Engineer: The target is a tail terminator from Caudoviricetes, the tailed bacteriophages. The site spans helices, a long loop and a short stretch of strand.

Target: MTVQIIVPNDAEQAVIDELEARGYADAATIIPETKPQLFFRVLSVGGTQRDLVTDTPTMTIETFATLESTASQTANLVVGLLQAAARSGRMGGVPCYGLQVVSLPQNYPLPSVPTHKRYITTIAPALRRAVVNL

Starting antibody Fv: VH: QVQLVQSGAEVKKPGASVKVSCKASGYTPDFSRTNWMRQAPGQGLEWMGWIRLIDRRTTYADKFQGRVTFTLDTSISTAYMELSRLRSDDTAVYYCARNNGGEGSGKLEYWGQGTLVTVSS VL: DVVMTQSPLSLPVTLGQPASISCRSSQSLVNINGNNFLHWYLQKPGQSPQLLIYLASNRYSGVPDRFSGSGSGTDFTLKISRVEAEDVGVYYCMQRVGLRYTFGQGTKLEIK

Co-folded model of the target and the binder:
């Protein structure tokens, strides 16, 4: 048997997959050249290891929309949806044991994307680690 | 309007690998996904997974996890599916299909013509 | 694992008569926005599948209005009000709730 190691799961993919499951399929880790009226950028920005098998990655979710009211309302809804996902025990395809809302959505325009308004939310889900065989 | 053109039929021996290509006629890296399906002779459609155009992230069906790899060459607007350790029951027509970005339904609007892969000893 | 069950698997129909195909899922296909993530495809003989109905009830562009989709939750129906010769083929429902997509077994429609 080769060596088994326990590594952080793909937290960005987990959140993107949860957004897709809720009907918000235009989420990625980059900003596309062709921008829909509503889209998301999901970034892992650090976090901590909680225990041997669980991490609490710190994640930003940027909600972009051409209308500011849409960006604000969607960002708030996303907070509630991700909290509900954590209560159900999963974030996308990853077991999830809780969610901290580190920062409620901030109104924070991005000058390089002047066509859209941006709200930034910061969360820290508790995600199960992955097993990798070496 | 997107047209998907797949590579030609292949005959392989058990234990080999196959790489099927899917070339798109128009291409902008966005939230669109290239999906792969297969259809064994006389059987129904089976979803194998997808790759996202914007960041090349993948989801594989459990049945194929560890045997299949999806890749993208955006310079020639082409997606690839490679299936390894072929068995006779991998004989099927393999399809690529694409759902558009900018809507969240996951409907498969555009389909390639199919690629017959025959695995025989 | 979402299981999709179609009935009937074989459907001989007299030209000009209605046809109805059922698709049942092992789990609800409704998302938080109230949409049913179920799509219908037709594979004509010797061709690739083509999209007919998306989100349970919406006809795709170019699909004749004799095709209609209905249902919610776990039970879905595709109806053809008057079957034409060009409607021959295999009909598939497909679910896409969450990360993993599944097709029904297919319903082969034939003119008798």
């Amino acid at each position: 048997m080769t060596v088994q190691i326990i590594v952080p799961n793909d937290a960005e993919q987990a959140v993107i997959d949860e957004l897709e499951a809720r009907g918000y399929a235009d989420a990625a880790t980059i900003i596309p050249e062709t921008k829909p009226q509503l889209f998301f950028r999901v970034l892992s920005v650090g976090g901590t290891q909680r225990d041997l098998v669980t991490d609490t990655p710190t994640m930003t979710i940027e909600t972009f929309a051409t209308l500011e009211s849409t960006a604000s309302q969607t960002a708030n809804l996303v907070v509630g949806l991700l909290q509900a996902a954590a209560r159900s025990g999963r974030m996308g395809g990853v077991p999830c044991y809780g969610l901290q809302v580190v920062s409620l959505p901030q109104n924070y325009p991005l000058p390089s994307v002047p066509t859209h308004k941006r709200y930034i939310t910061t969360i820290a889900p508790a995600l199960r680690r992955a097993v990798v065989n070496l | 309007q997107v047209q998907l053109v797949q590579s030609g039929a292949e005959v392989k021996k058990p234990g080999a690998s196959v790489k099927v290509s899917c070339k798109a006629s128009g291409y902008t890296p966005d939230f669109s996904r290239t999906n792969w399906m297969r259809q064994a002779p006389g059987q129904g459609l089976e979803w194998m997974g997808w790759i996202r155009l914007i960041d090349r992230r993948t989801t594989y069906a459990d049945k194929f996890q560890g045997r299949v790899t999806f890749t993208l060459d955006t310079s020639i607007s082409t997606a690839y599916m490679e299936l390894s350790r072929l068995r006779s029951d991998d004989t099927a027509v393999y399809y690529c299909a694409r759902n558009n970005g900018g809507e969240g339904s996951g409907k498969l609007e555009y389909w390639g013509q199919g690629t017959l892969v025959t695995v025989s000893s | 694992d979402v299981v999709m069950t179609q009935s009937p698997l074989s459907l001989p129909v007299t030209l000009g008569q209605p046809a109805s195909i059922s698709c049942r899922s092992s789990q609800s296909l409704v998302n938080i926005n109230g949409n049913n993530f179920l799509h219908w495809y037709l594979q004509k003989p010797g061709q690739s599948p083509q999209l007919l109905i998306y989100l349970a009830s919406n006809r795709y562009s170019g699909v004749p209005d004799r095709f209609s989709g209905s249902g919610s939750g776990t039970d879905f129906t595709l109806k053809i009000s008057r079957v034409e010769a060009e409607d021959v083929g295999v009909y598939y429902c497909m679910q896409r709730v969450g990360l993993r997509y599944t097709f029904g077994q297919g319903t082969k429609l034939e003119i008798k």

Analyst: Every contact and ranking here reflects a computed picture of the interface, with no laboratory measurement behind it. H: and L: mark the binder's heavy and light chains, each numbered sequentially; target residues have no prefix. Each variant is compared with the template, the best design so far.

Engineer: What about H:Arg57 to His with L:Leu99 to Lys? The arginine salt-bridges Asp10 and Glu12 and hydrogen-bonds to Gln13; the leucine rests against Asp17.

Analyst: This is predicted to impair binding, and no reliable pose emerges. Shorter, mostly neutral histidine probably cannot replace those salt bridges, though the lysine may contribute.

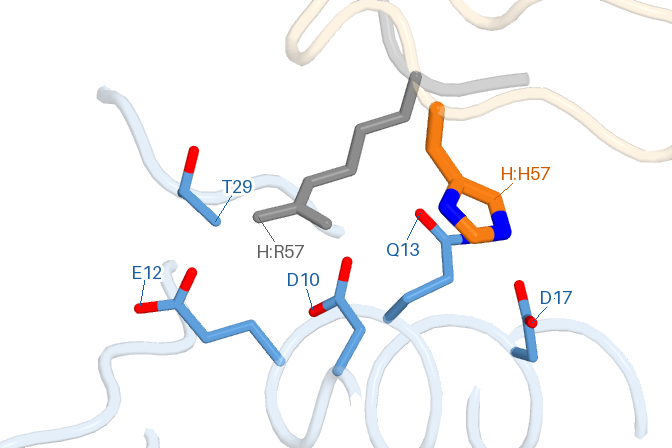
H:Arg57 to His, overlaid on the template near Asp10, Glu12 and Gln13, with the old side chain gray, the new orange and target residues blue. Throughout, dashed lines are the polar contacts of just the one model drawn; the text counts only contacts that most of the models share.

Engineer: H:Arg33 to Asn with L:Arg96 to His? Both arginines salt-bridge Glu20, and L:Arg96 also hydrogen-bonds to its backbone.

Analyst: The variant ranks worse, its placement uncertain. Removing two positive partners of one carboxylate is the likely cost.

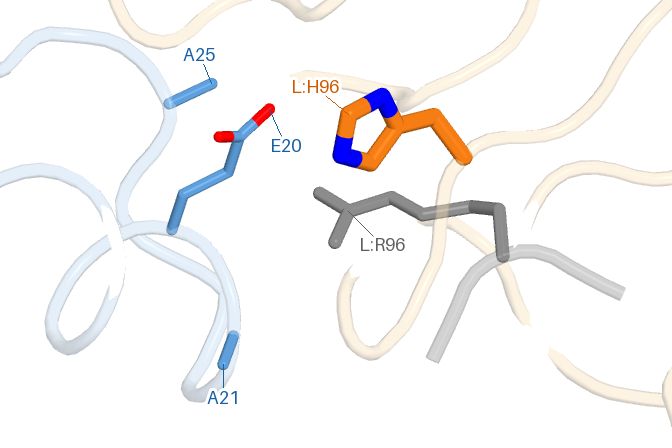
L:Arg96 to His beside Glu20, Ala21 and Ala25.

Engineer: H:Ile54 to Gly with H:Gly102 to Lys? The isoleucine covers Ala28, Ile30 and Pro32, while the glycine's backbone hydrogen-bonds to Asp26.

Analyst: It scores below the template, without a dependable pose. Lost hydrophobic contact or crowding by lysine could be responsible.

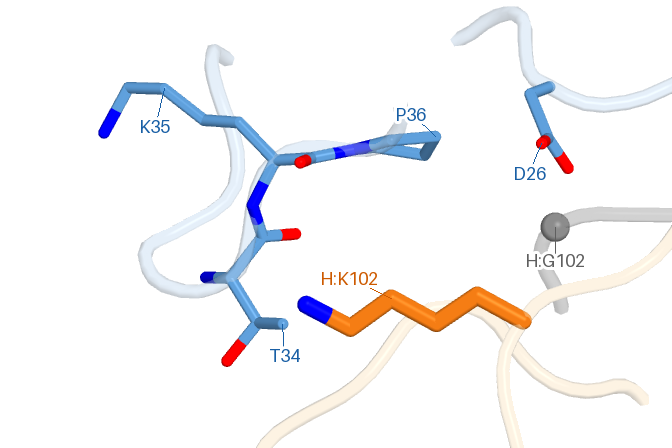
H:Gly102 to Lys, overlaid near Asp26, Thr34, Lys35 and Pro36.

Engineer: H:Gly101 to Tyr with H:Glu103 to Arg? Both original residues, in CDR-H3, only graze Asp26.

Analyst: That is predicted to bind worse. The docking is unresolved, so contacts offer no explanation.

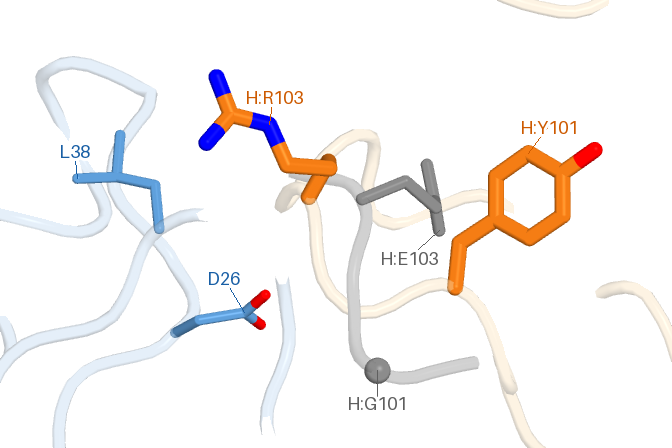
H:Gly101 to Tyr and H:Glu103 to Arg, overlaid near Asp26 and Leu38.

Engineer: H:Ile54 to Leu with L:Ile32 to Leu? The first meets Ala28, Ile30 and Pro32; the second, in CDR-L1, meets Arg22 and Leu81.

Analyst: This ranks better and becomes the template. H:Leu54 keeps Ile30 and Pro32, and L:Leu32 keeps Leu81. H:Arg52 gains a salt bridge to Glu20, while H:Arg57 trades Asp10 and Glu12 for Asp17 and Glu20. The reshaped hydrophobic side chains may let these charges pair more favorably.

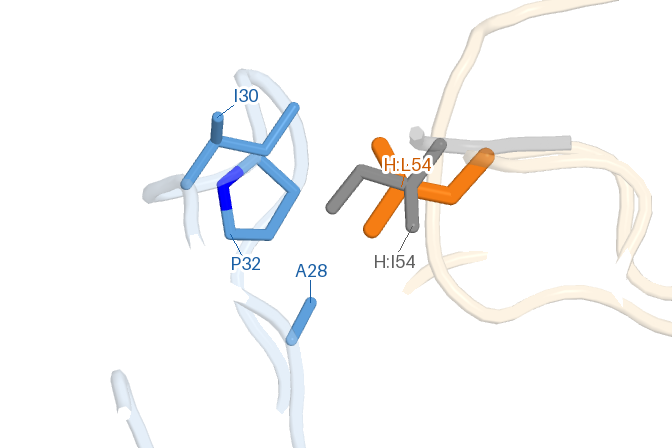
H:Ile54 to Leu beside Ala28, Ile30 and Pro32.

Engineer: H:Asp55 to Asn with H:Gly101 to Arg? The aspartate brushes Ala28, and the glycine now lacks a consistent partner.

Analyst: The pair scores far below the template and cannot be placed reliably. CDR-H3 may need glycine's flexibility, but neither swap is isolated.

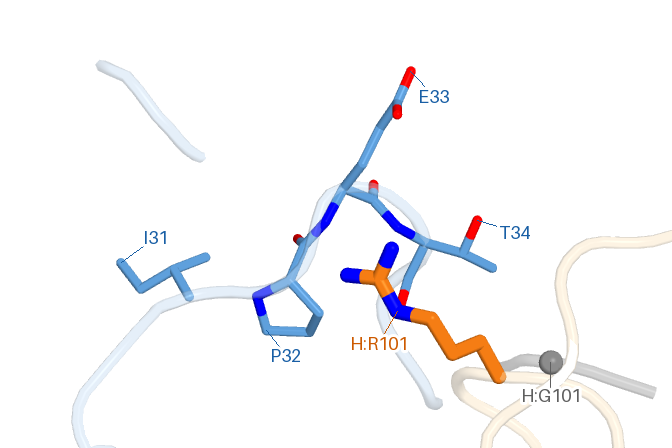
H:Gly101 to Arg, overlaid near Pro32, Glu33 and Thr34.

Engineer: H:Arg52 to Val with L:Gly98 to Trp? The arginine pairs with Glu20 and hydrogen-bonds to Ala27's backbone; the glycine skims Ala21.

Analyst: These are predicted to impair binding, leaving no convincing pose. Valine's side chain can make neither polar contact, and tryptophan may be too bulky.

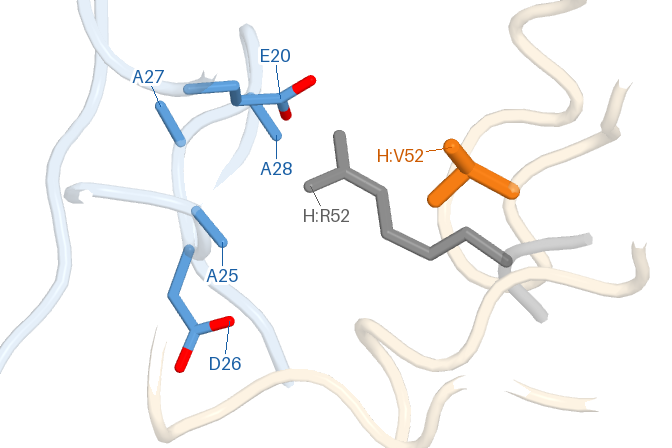
H:Arg52 to Val near Glu20, Asp26 and Ala27.

Engineer: L:Leu32 to Val with L:Val97 to Phe? The leucine touches Leu81, while the valine, in CDR-L3, makes no lasting contact.

Analyst: This variant ranks far better, and both swaps carry forward. L:Val32 nestles against Tyr24, Leu77 and Leu81, L:Phe97 lies over Arg22 and Gly23, and L:Asn33 gains contact with Tyr24. Compact valine plausibly fits that hydrophobic patch more closely, while the ring covers additional surface.

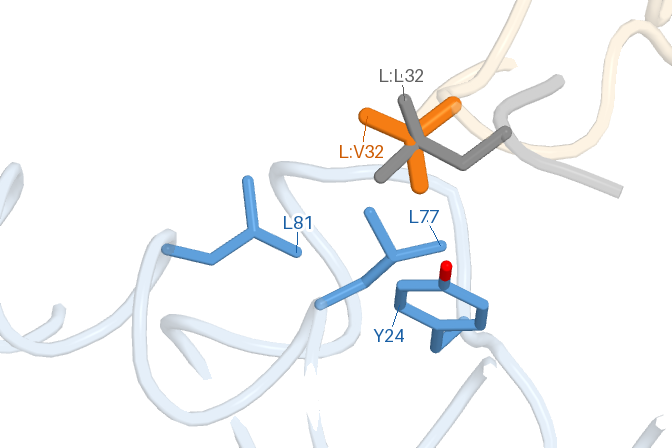
L:Leu32 to Val beside Tyr24, Leu77 and Leu81.

Engineer: H:Arg52 to Asp with H:Gly102 to Gln? Here the arginine bonds to Ala27's backbone, and the glycine lightly contacts Thr34 through Gln37.

Analyst: It is predicted to bind far worse, with no settled orientation. Aspartate cannot donate that hydrogen bond and may be repelled by nearby acids; glutamine could also crowd the loop.

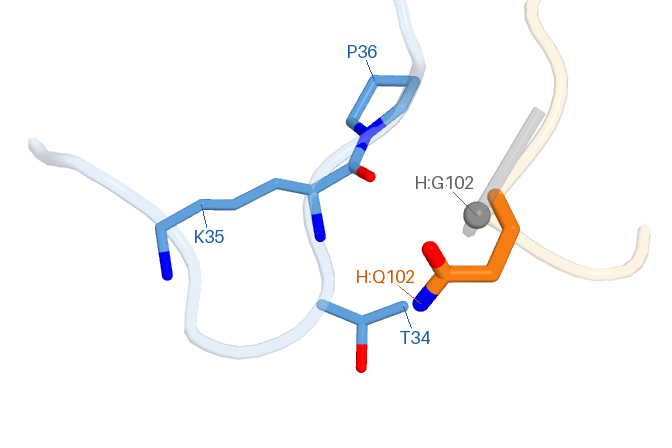
H:Gly102 to Gln, overlaid near Thr34, Lys35 and Pro36.

Engineer: H:Arg57 to His with L:Gly98 to Gln? The arginine now bridges Asp17 and Glu20, and the glycine grazes Glu20.

Analyst: That ranks far worse and lacks a trustworthy pose. Both variants with this histidine fall behind, suggesting the acidic helix favors arginine, although each includes another swap.

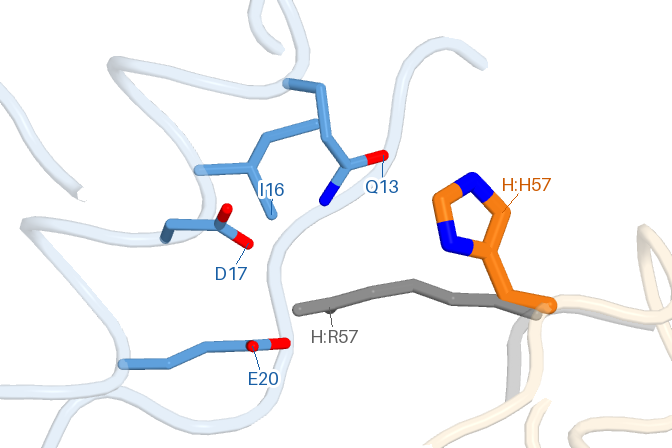
H:Arg57 to His, overlaid near Gln13, Asp17 and Glu20.

Engineer: H:Leu54 to Ile with H:Gly101 to Ser? The leucine sits against Ile30 and Pro32; the glycine brushes Thr34 and Pro36.

Analyst: It scores below the template. The binder shifts: H:Ile54 adds Ala28, H:Ser101 grazes Asp26, and H:Gly102's backbone bonds to Asp26. The losses probably outweigh this, as H:Arg33 releases Ala25's backbone, H:Arg57 loses its Glu20 bridge and L:Val32 leaves Tyr24.

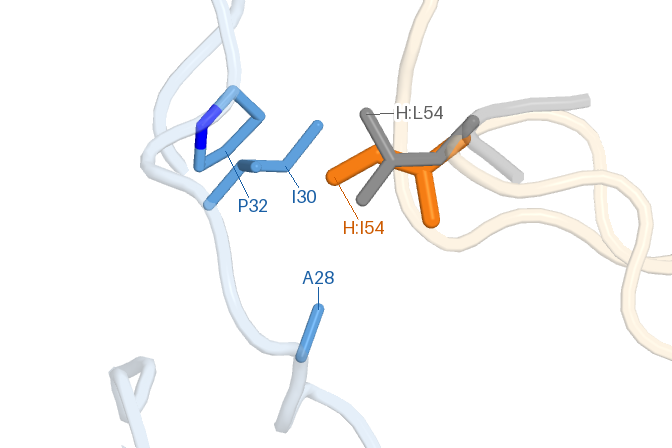
H:Leu54 to Ile beside Ala28, Ile30 and Pro32.

Engineer: H:Gly101 to Ser with L:Phe97 to Leu? The glycine skims Thr34 and Pro36, and the ring covers Arg22 and Gly23.

Analyst: The combination is predicted to bind worse. L:Leu97 only just reaches Ala21, and H:Ser101 brushes Asp26 and Pro36. Despite new heavy-chain contacts with Gln13, Asp26 and Thr34, H:Arg33's bond to Ala25 disappears, as does the packing of L:Val32 and L:Asn33 against Tyr24. The ring may help seat the light chain.

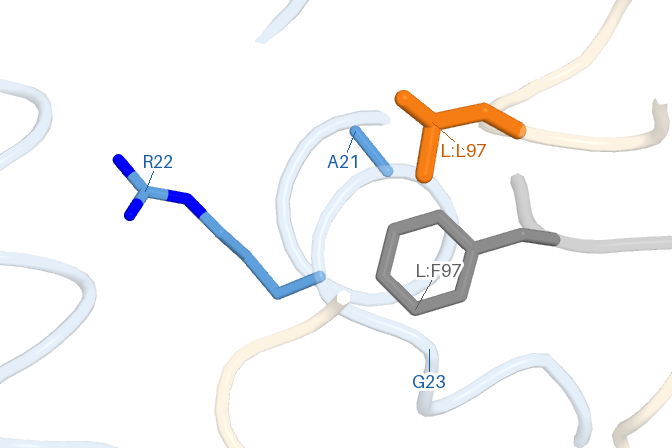
L:Phe97 to Leu beside Ala21, Arg22 and Gly23.

Engineer: H:Pro29 to Phe with L:Leu99 to Ala? The proline lightly touches Pro32 and Glu33; the leucine leans on Glu20.

Analyst: This scores far below the template. In a shifted pose, H:Phe29 merely grazes Thr34 and L:Ala99 grazes Glu20, while H:Phe31 loses Ala28 and L:Asn33 loses Tyr24. Proline's rigidity may hold CDR-H1 in shape.

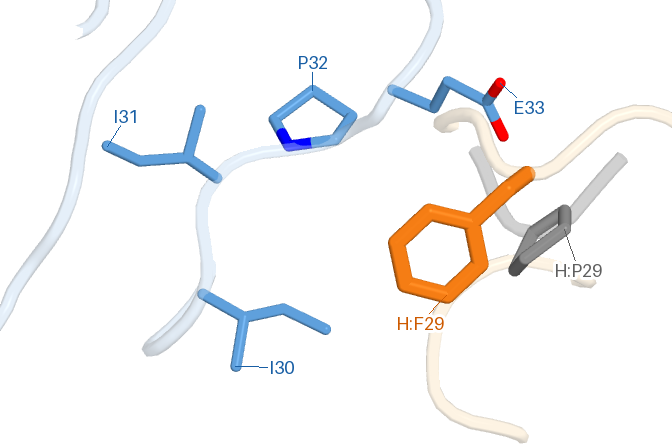
H:Pro29 to Phe near Ile30, Pro32 and Glu33.

Engineer: H:Gly101 to Ser with H:Gly102 to Arg? Both glycines skim the loop around Thr34 and Pro36.

Analyst: Together they are predicted to impair binding greatly. The binder moves, bringing L:Phe37 onto Gly23, with H:Ser101 faintly touching Asp26 and H:Arg102 brushing Pro36 and Gln37. Side chains here may disturb a backbone shape that glycine permits.

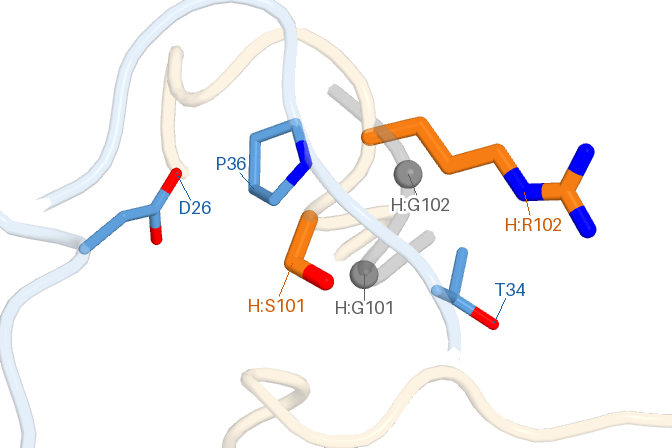
H:Gly101 to Ser and H:Gly102 to Arg near Asp26, Thr34 and Pro36.

Engineer: H:Glu103 to Asp with L:Leu99 to Ala? The glutamate grazes Asp26 and Pro36, and the leucine rests on Glu20.

Analyst: This is predicted to improve binding and becomes the template. Both shorter side chains keep the same partners, so contacts do not explain the gain. Since alanine is tolerated here, H:Pro29 to Phe probably drives the drop in its variant.

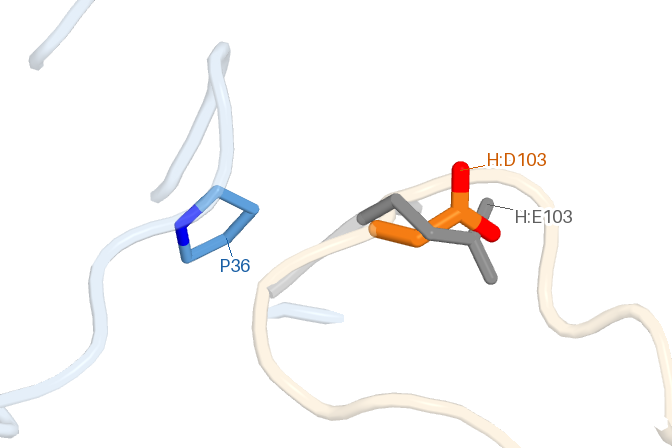
H:Glu103 to Asp beside Pro36.

Engineer: Which design ranks best overall?

Analyst: That last template, carrying H:Leu54, H:Asp103, L:Val32, L:Phe97 and L:Ala99. It scores far above the start, with a confidently predicted interface.

Final Fv: VH: QVQLVQSGAEVKKPGASVKVSCKASGYTPDFSRTNWMRQAPGQGLEWMGWIRLLDRRTTYADKFQGRVTFTLDTSISTAYMELSRLRSDDTAVYYCARNNGGDGSGKLEYWGQGTLVTVSS VL: DVVMTQSPLSLPVTLGQPASISCRSSQSLVNVNGNNFLHWYLQKPGQSPQLLIYLASNRYSGVPDRFSGSGSGTDFTLKISRVEAEDVGVYYCMQRFGARYTFGQGTKLEIK

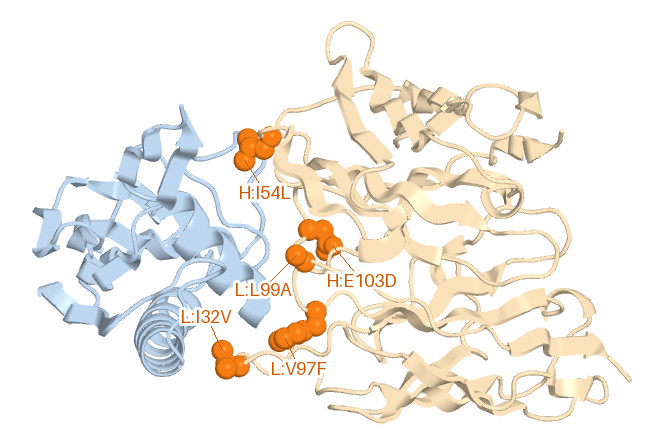
The final complex, with the target pale blue, the binder pale orange and side chains that differ from the start as orange spheres.

Engineer: What does this target want from a binder?

Analyst: The predictions favor arginines facing the acidic helix and adjoining backbone: H:Arg57 at Asp17 and Glu20, H:Arg33 at Glu20 and Ala25, and H:Arg52 at Ala27. Along the long loop, they favor hydrophobic cover, with aromatic H:Phe31 touching Asp26 through Ala28, Pro32, Pro36 and Phe39, and H:Leu54 on Ile30.

In the light chain, they favor compact L:Val32 against Tyr24, Leu77 and Leu81, polar L:Asn33 hydrogen-bonding to Tyr24 and Thr74, and aromatic L:Phe97 over Arg22 and Gly23. Small L:Ala99 suffices beside Glu20.

They argue against removing those arginines, replacing H:Pro29, or adding side chains at H:Gly101, H:Gly102 and L:Gly98. Because the swaps come in pairs, each single-position preference remains an inference.